Student: The target is a nuclear transport factor 2 family protein from Dyadobacter: MIDMKQFSNEWIEAWNDHDIEKILSHYSEDIEFYSPIIKQLGTNSEGVIRDKNTLKDYFQKALGLYPDLFFNLHEILVGTESLILFYSSVNNKKSAEFMQFDQEGKINFVRAHYN

The starting design is an 84-residue minibinder: NLGMTEEEARELLNFMREMMEEELAYAAPEDREEYREFIEEIREAADNPEKITPDEFRRIFRDFEDFMPDGGGVPAALAYLALR

Backbone model:
Amino acid sequence: MIDMKQFSNEWIEAWNDHDIEKILSHYSEDIEFYSPIIKQLGTNSEGVIRDKNTLKDYFQKALGLYPDLFFNLHEILVGTESLILFYSSVNNKKSAEFMQFDQEGKINFVRAHYN
Amino acid sequence: NLGMTEEEARELLNFMREMMEEELAYAAPEDREEYREFIEEIREAADNPEKITPDEFRRIFRDFEDFMPDGGGVPAALAYLALR
């Protein structure tokens, strides 16, 4: 069983370091990344990224557009091979992410939630 | 460094312009000149992407965020580039 608190702190640290390779090292090649943001495109009715190279591109663009991006972890909720992270960004914008893990401890499923 | 090519930046600018043009139809009459001025700013940037610094691009992007009524336009623009 992975240490969910340690994983969460390392995930937050990777984002706050703006280290794209360290961030991506947390994710499985089989990743399914759901975000309400992606669904709004109209041509992707599922609102999902299923490819790690596409996910890298998405994260990399976000880091470039938000050079002051910094996450503050507030709380985690632990489930069966899963985790919910509640954190905030600059300007006190809030996010809740459900993460599911594979047998290697990599994220293979995400559903992101935003206020 | 924006983490995108000049072509990708131009595509994102054009996507933002199109969304602004769509929103213009719903803007209050007193706000429409502001929308039109920003649409023209985006168009000029898309036509001359080599003249836009990363900081200027980020400013345009944040102005776009402020125009969108639910914040959805900015996330959609990022996802557009990732999924195109």

How does it sit?

Tutor: Every structure and binding verdict here comes from prediction, not measurement. The binder's helix 3 lies against target G64 through P67, while helix 4 meets target Y58, K61 and a loop bearing I37, I38 and L41. Binder M4 and E8 also reach target K61.

Student: In binder helix 3, F57 rests on target L65 and R62 grazes target Y66. How do you rate the swaps F57L+R62P?

Tutor: Harmful, most likely. No reliable pose emerges, so any explanation is a guess, but proline tends to disrupt helices.

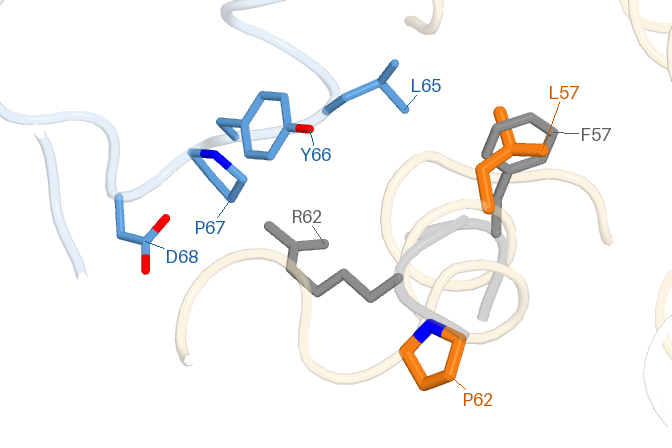
R62P and F57L overlaid on the earlier pose, with old side chains gray, new ones orange, and target L65 through D68 blue. Throughout, dashed lines are the polar contacts of just the one model drawn; only those that persist from model to model count as bonds in the text.

Student: Binder R58 hydrogen-bonds to target G64's backbone and touches target P67. Does R58K+R62T hold on any differently?

Tutor: Yes, it is predicted to lose hold, with no settled placement. Lysine keeps the charge but may not reproduce arginine's hydrogen bonding.

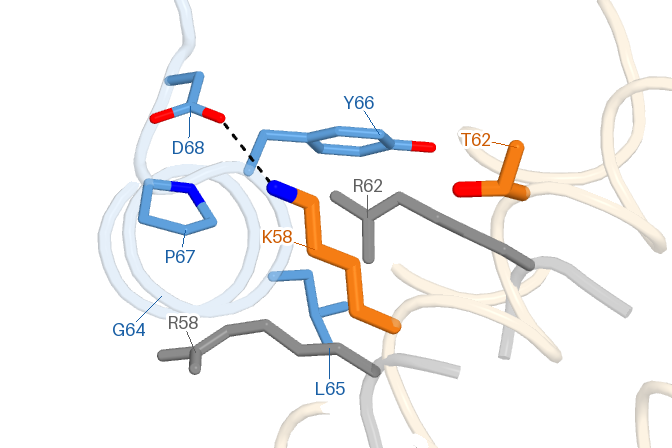
R58K and R62T beside target G64 through D68.

Student: L81, in binder helix 4, leans on target K61. True or false: F57W+L81A binds less tightly than the start.

Tutor: True, by prediction, and its position is uncertain. Tryptophan could crowd target L65, or alanine could fall short of target K61.

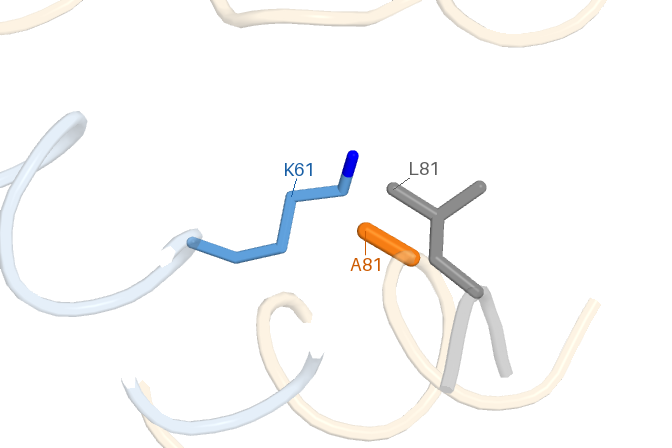
L81A beside target K61.

Student: The binder's terminal N1 just brushes target G64. What verdict would you give N1H+L81D?

Tutor: Unfavourable; predicted binding goes down, without a clear pose. Aspartate might attract target K61, but probably cannot cover its hydrocarbon stem as leucine does.

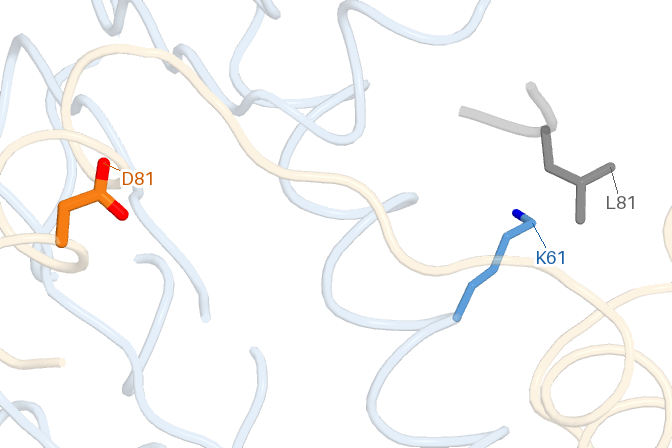
L81D overlaid on the earlier pose near target K61.

Student: Binder P75, in helix 4, touches target I37. Should I worry about R58T+P75F?

Tutor: Yes, binding is predicted to worsen. The arrangement is unresolved, though threonine may be too short to replace arginine's contacts.

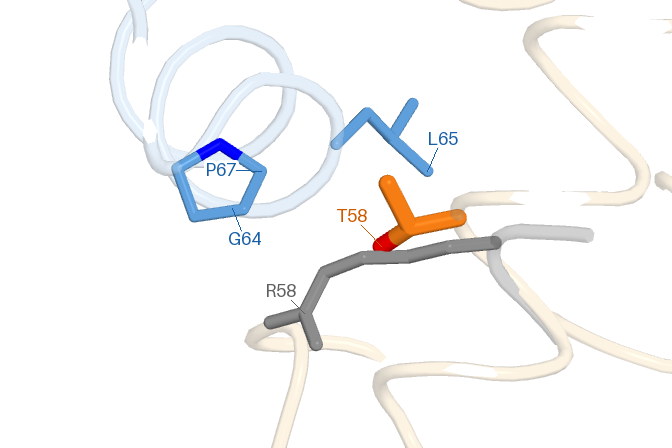
R58T beside target G64, L65 and P67.

Student: Binder F61 meets target L65 and Y66, and binder L78 meets target Y58. Is binding lost with F61M+P75V+L78F?

Tutor: Yes, computed binding declines, with no dependable pose. All three stay nonpolar, hinting that shape matters, but none can be singled out.

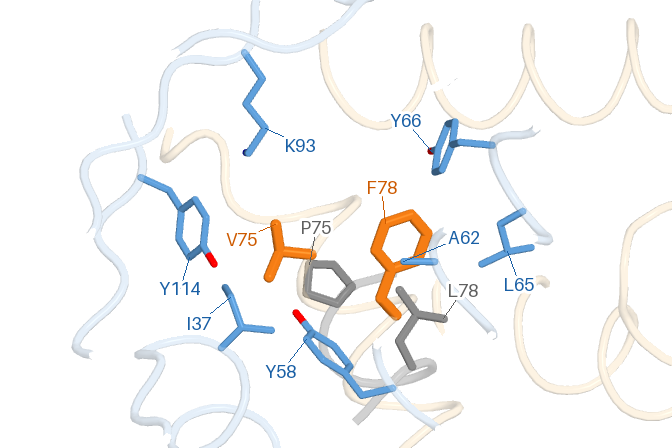
L78F and P75V near target I37, Y58, A62 and L65.

Student: Binder Y80 skims target L41, while binder L83 touches target L41 and N44. How does R62L+Y80M+L83Y rate?

Tutor: Harmful, most likely. There are no trustworthy modelled contacts to explain why. The start remains the current lead.

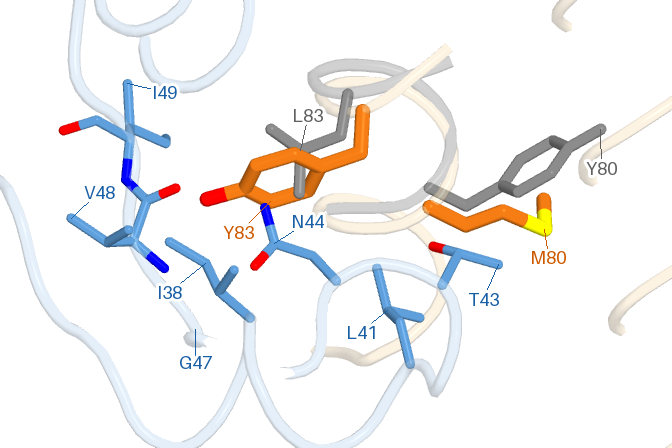
L83Y and Y80M near target I38, L41, N44 and I49.

Student: Binder G3, in a loop, grazes target K61, and A82, in helix 4, touches target Y58. Does G3N+A82L change the grip?

Tutor: Yes, it is predicted to hold far better, and becomes the current lead. N3 hydrogen-bonds to target Q60's backbone, and L82 spans target D57 and Y58. The added polar anchor, the fuller packing or both could be responsible.

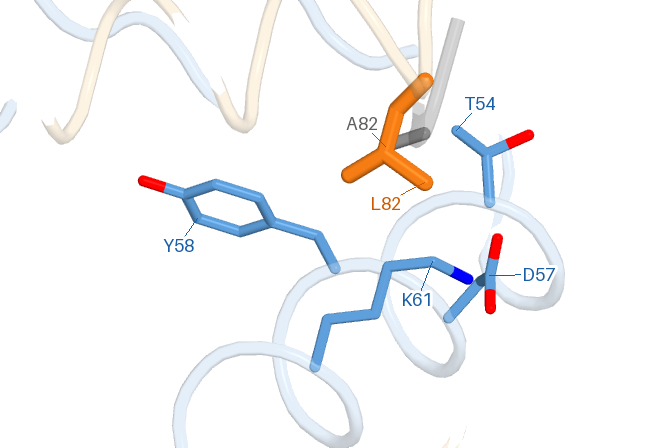
A82L beside target T54, D57, Y58 and K61.

Student: E8, in binder helix 1, forms a salt bridge with target K61 near the like-charged target D57. E65, in helix 3, hydrogen-bonds to target Y66. True or false: E8R+E65G binds less tightly than the current lead.

Tutor: True, far less tightly in the prediction, with no convincing pose. Arginine may repel target K61, and glycine has no side chain to offer target Y66.

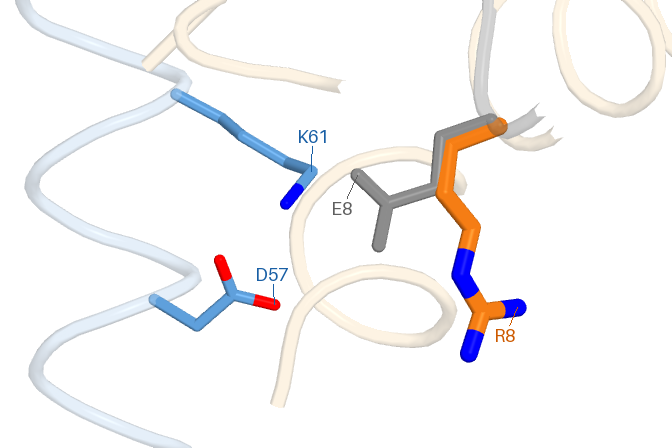
E8R overlaid on the earlier pose near target D57 and K61.

Student: F15, in binder helix 1, touches target L41, and binder L83 now meets target I38, N44 and I49. Your verdict on F15Y+L83V?

Tutor: Neutral; predicted binding is flat, so neither swap is kept. Y15 retains target L41 and V83 only target N44, suggesting some tolerance at these positions.

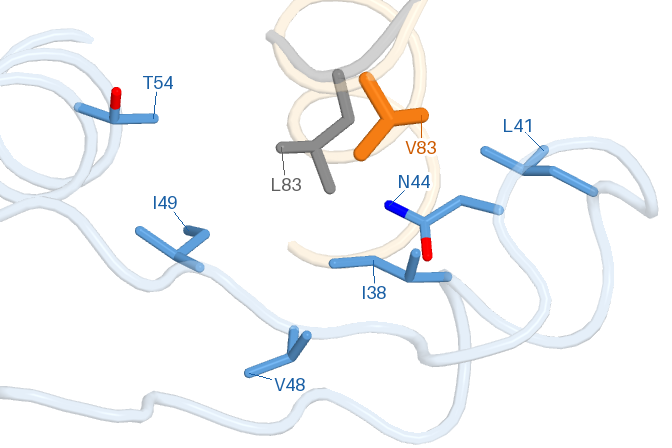
L83V near target I38, N44 and I49.

Student: Binder M4, in the opening loop, lies against target K61, the partner of binder E8. Is M4Q+E8Q cause for worry?

Tutor: Yes, binding is predicted to worsen sharply, leaving the placement unclear. Giving up both nonpolar packing and charge pairing around that lysine may be the cost.

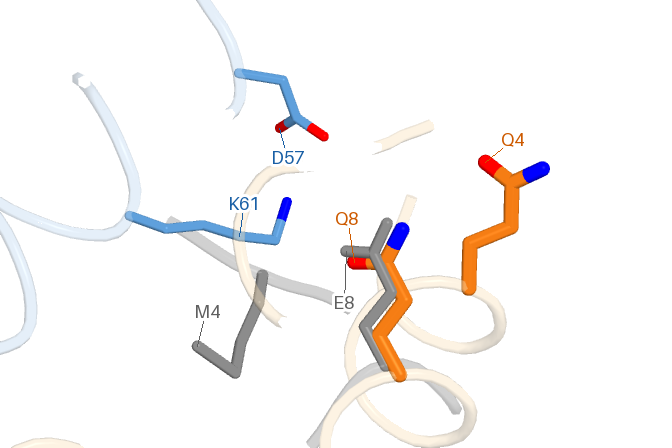
E8Q and M4Q overlaid on the earlier pose near target D57 and K61.

Student: Binder E65 and L81 still contact target Y66 and K61, respectively. Is binding lost with E65I+L81E?

Tutor: Yes, computed binding declines steeply, and no firm pose appears. Isoleucine cannot make glutamate's hydrogen bond, and a charge at 81 may be a poor substitute for packing.

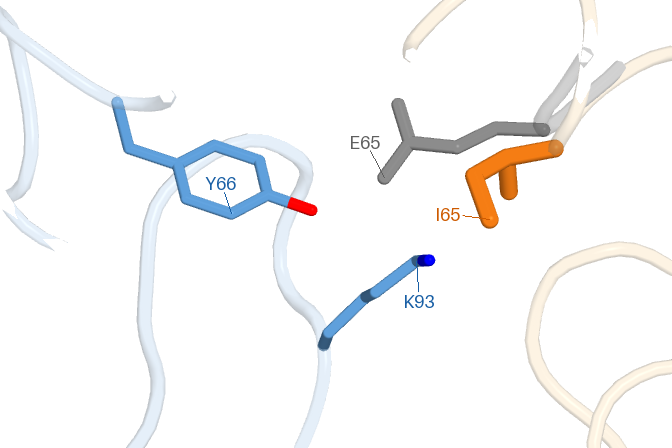
E65I overlaid on the earlier pose near target Y66 and K93.

Student: Binder R62 now hydrogen-bonds to target L65's backbone and touches target Y66, while binder Y80 hardly reaches target L41. How do you rate R62H+Y80H?

Tutor: Neutral, most likely. In the model, H62 keeps both contacts, H80 has no stable partner, and binder N3 adds a backbone hydrogen bond to target K61. Histidine seems adequate at 62, but the current lead stays.

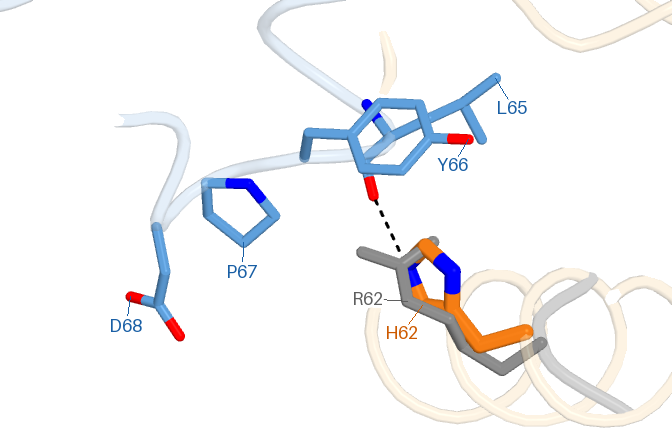
R62H beside target L65 through D68.

Student: In binder helix 4, P75 touches target I37, A77 has no steady contact, and L78 meets target Y58, K61, A62 and L65. Does P75W+A77M+L78I hold on differently?

Tutor: Yes, far better by prediction, and this candidate becomes the current lead. W75 nestles against target W15, Y58, A62 and Y114, M77 reaches target I38, and I78 keeps leucine's partners. Target I38 also gains binder M19 while losing binder A79 and L83. A large ring plausibly suits that aromatic patch, though the swaps are not tested separately.

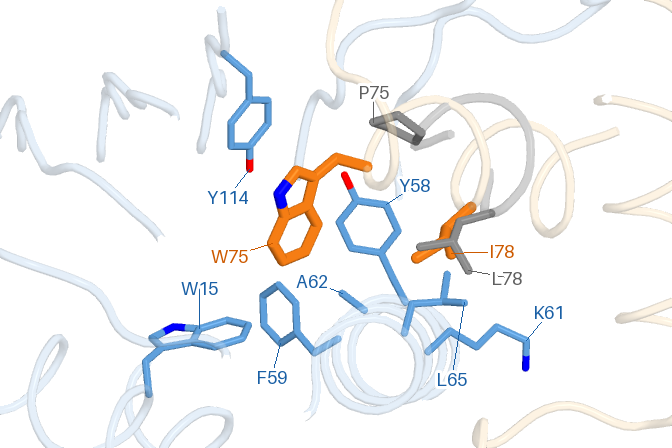
P75W and L78I among target W15, Y58, A62, L65 and Y114.

Student: Binder R58 bonds to target G64 and lies along target L65 and P67; binder L81 still covers target K61. True or false: R58Y+L81F binds less tightly than the current lead.

Tutor: True; expected binding is much weaker, and the pose is doubtful. Rigid rings may fit poorly where more flexible side chains lie.

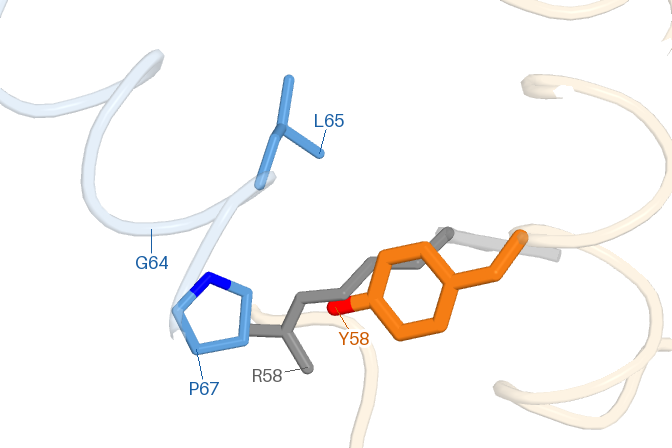
R58Y beside target G64, L65 and P67.

Student: Binder F15 rests on target L41, and G73, in helix 4, has no lasting target contact. What verdict does F15L+G73V get?

Tutor: Favourable; predicted binding goes up, making this the current lead. L15 keeps target L41 and V73 still lacks a partner, so their own contacts do not explain it. The helix may settle differently: binder W75 gains a backbone hydrogen bond to target S35 and contact with target P36, while binder A79 meets target Y58.

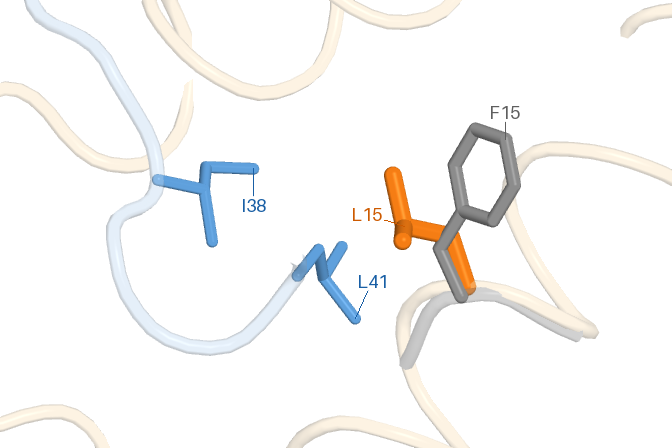
F15L beside target I38 and L41.

Student: M19, in binder helix 1, touches target I38 and L41. Binder L82 meets target T54, D57, Y58 and K61, and R58 sits as before. Should M19Y+R58K+L82V worry me?

Tutor: Yes, binding is predicted to worsen. V82 keeps the same partners, but Y19 shifts to target Q40, K58 only grazes target G64 and P67, and binder W75 loses its bond to target S35. The lost packing and hydrogen bonds probably outweigh gains elsewhere, such as binder L12 meeting target L65.

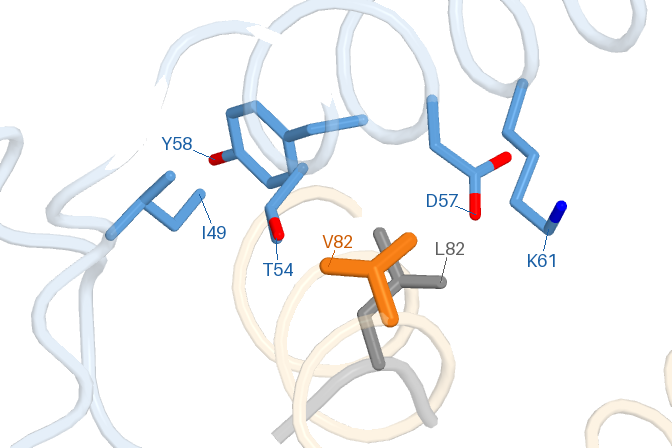
L82V near target T54, D57, Y58 and K61.

Student: Binder E8 and E65 still pair with target K61 and Y66. Is binding lost with E8K+E65R?

Tutor: Yes, modelled binding falls heavily, with no credible pose. Both charges reverse, and lysine likely repels target K61, though neither swap is isolated.

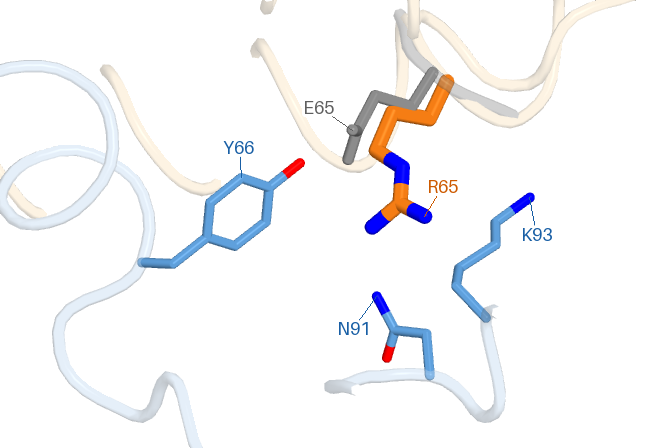
E65R overlaid on the earlier pose near target Y66, N91 and K93.

Student: Binder A79 touches target Y58, and binder L83 now meets target G47 and I49. How do you rate A79W+L83Y?

Tutor: Neutral, most likely, so it is not kept. In the model, W79 lies against target S35, S45, G47 and I49 and hydrogen-bonds to the target backbone at G47 and V48. Y83 meets target I49 and T54. Binder A76 and L82 lose target I37 and T54, respectively, perhaps offsetting the gains.

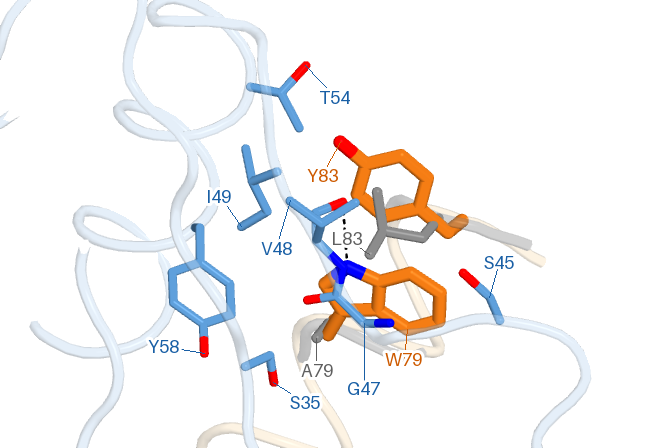
A79W and L83Y near target S35, G47, V48, I49 and T54.

Student: Which design is best overall?

Tutor: The one carrying G3N+F15L+G73V+P75W+A77M+L78I+A82L, predicted to bind far better than the start, with a confidently modelled interface: NLNMTEEEARELLNLMREMMEEELAYAAPEDREEYREFIEEIREAADNPEKITPDEFRRIFRDFEDFMPDGGVVWAMIAYLLLR

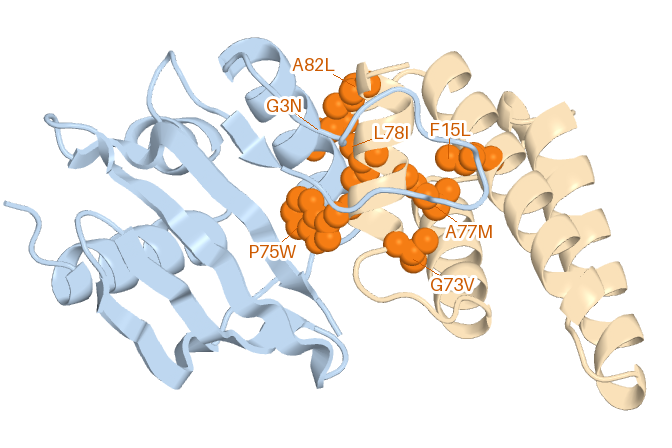
The final complex, with the target pale blue, the binder pale orange, and side chains that differ from the start as orange spheres.

Student: So what does this target want from a binder?

Tutor: The predictions favor a nonpolar helix 4: tryptophan at 75 against target W15, Y58 and Y114, methionine at 77 on target I38, and aliphatic side chains at 78, 81 and 82 around target Y58 and K61. Binder L15 and M19 cover target L41, while binder M4, F57 and F61 cover target L65.

Around that core, they favor polar anchors from binder N3 and R58 to the target backbone, from E8 to target K61, and from E65 to target Y66. Binder positions 15, 62, 79, 80 and 83 tolerate some variation, and extra contacts there need not help. The predictions argue against replacing binder E8, R58, E65 or L81, or putting proline at 62. Because the swaps always come in groups, each preference is an inference.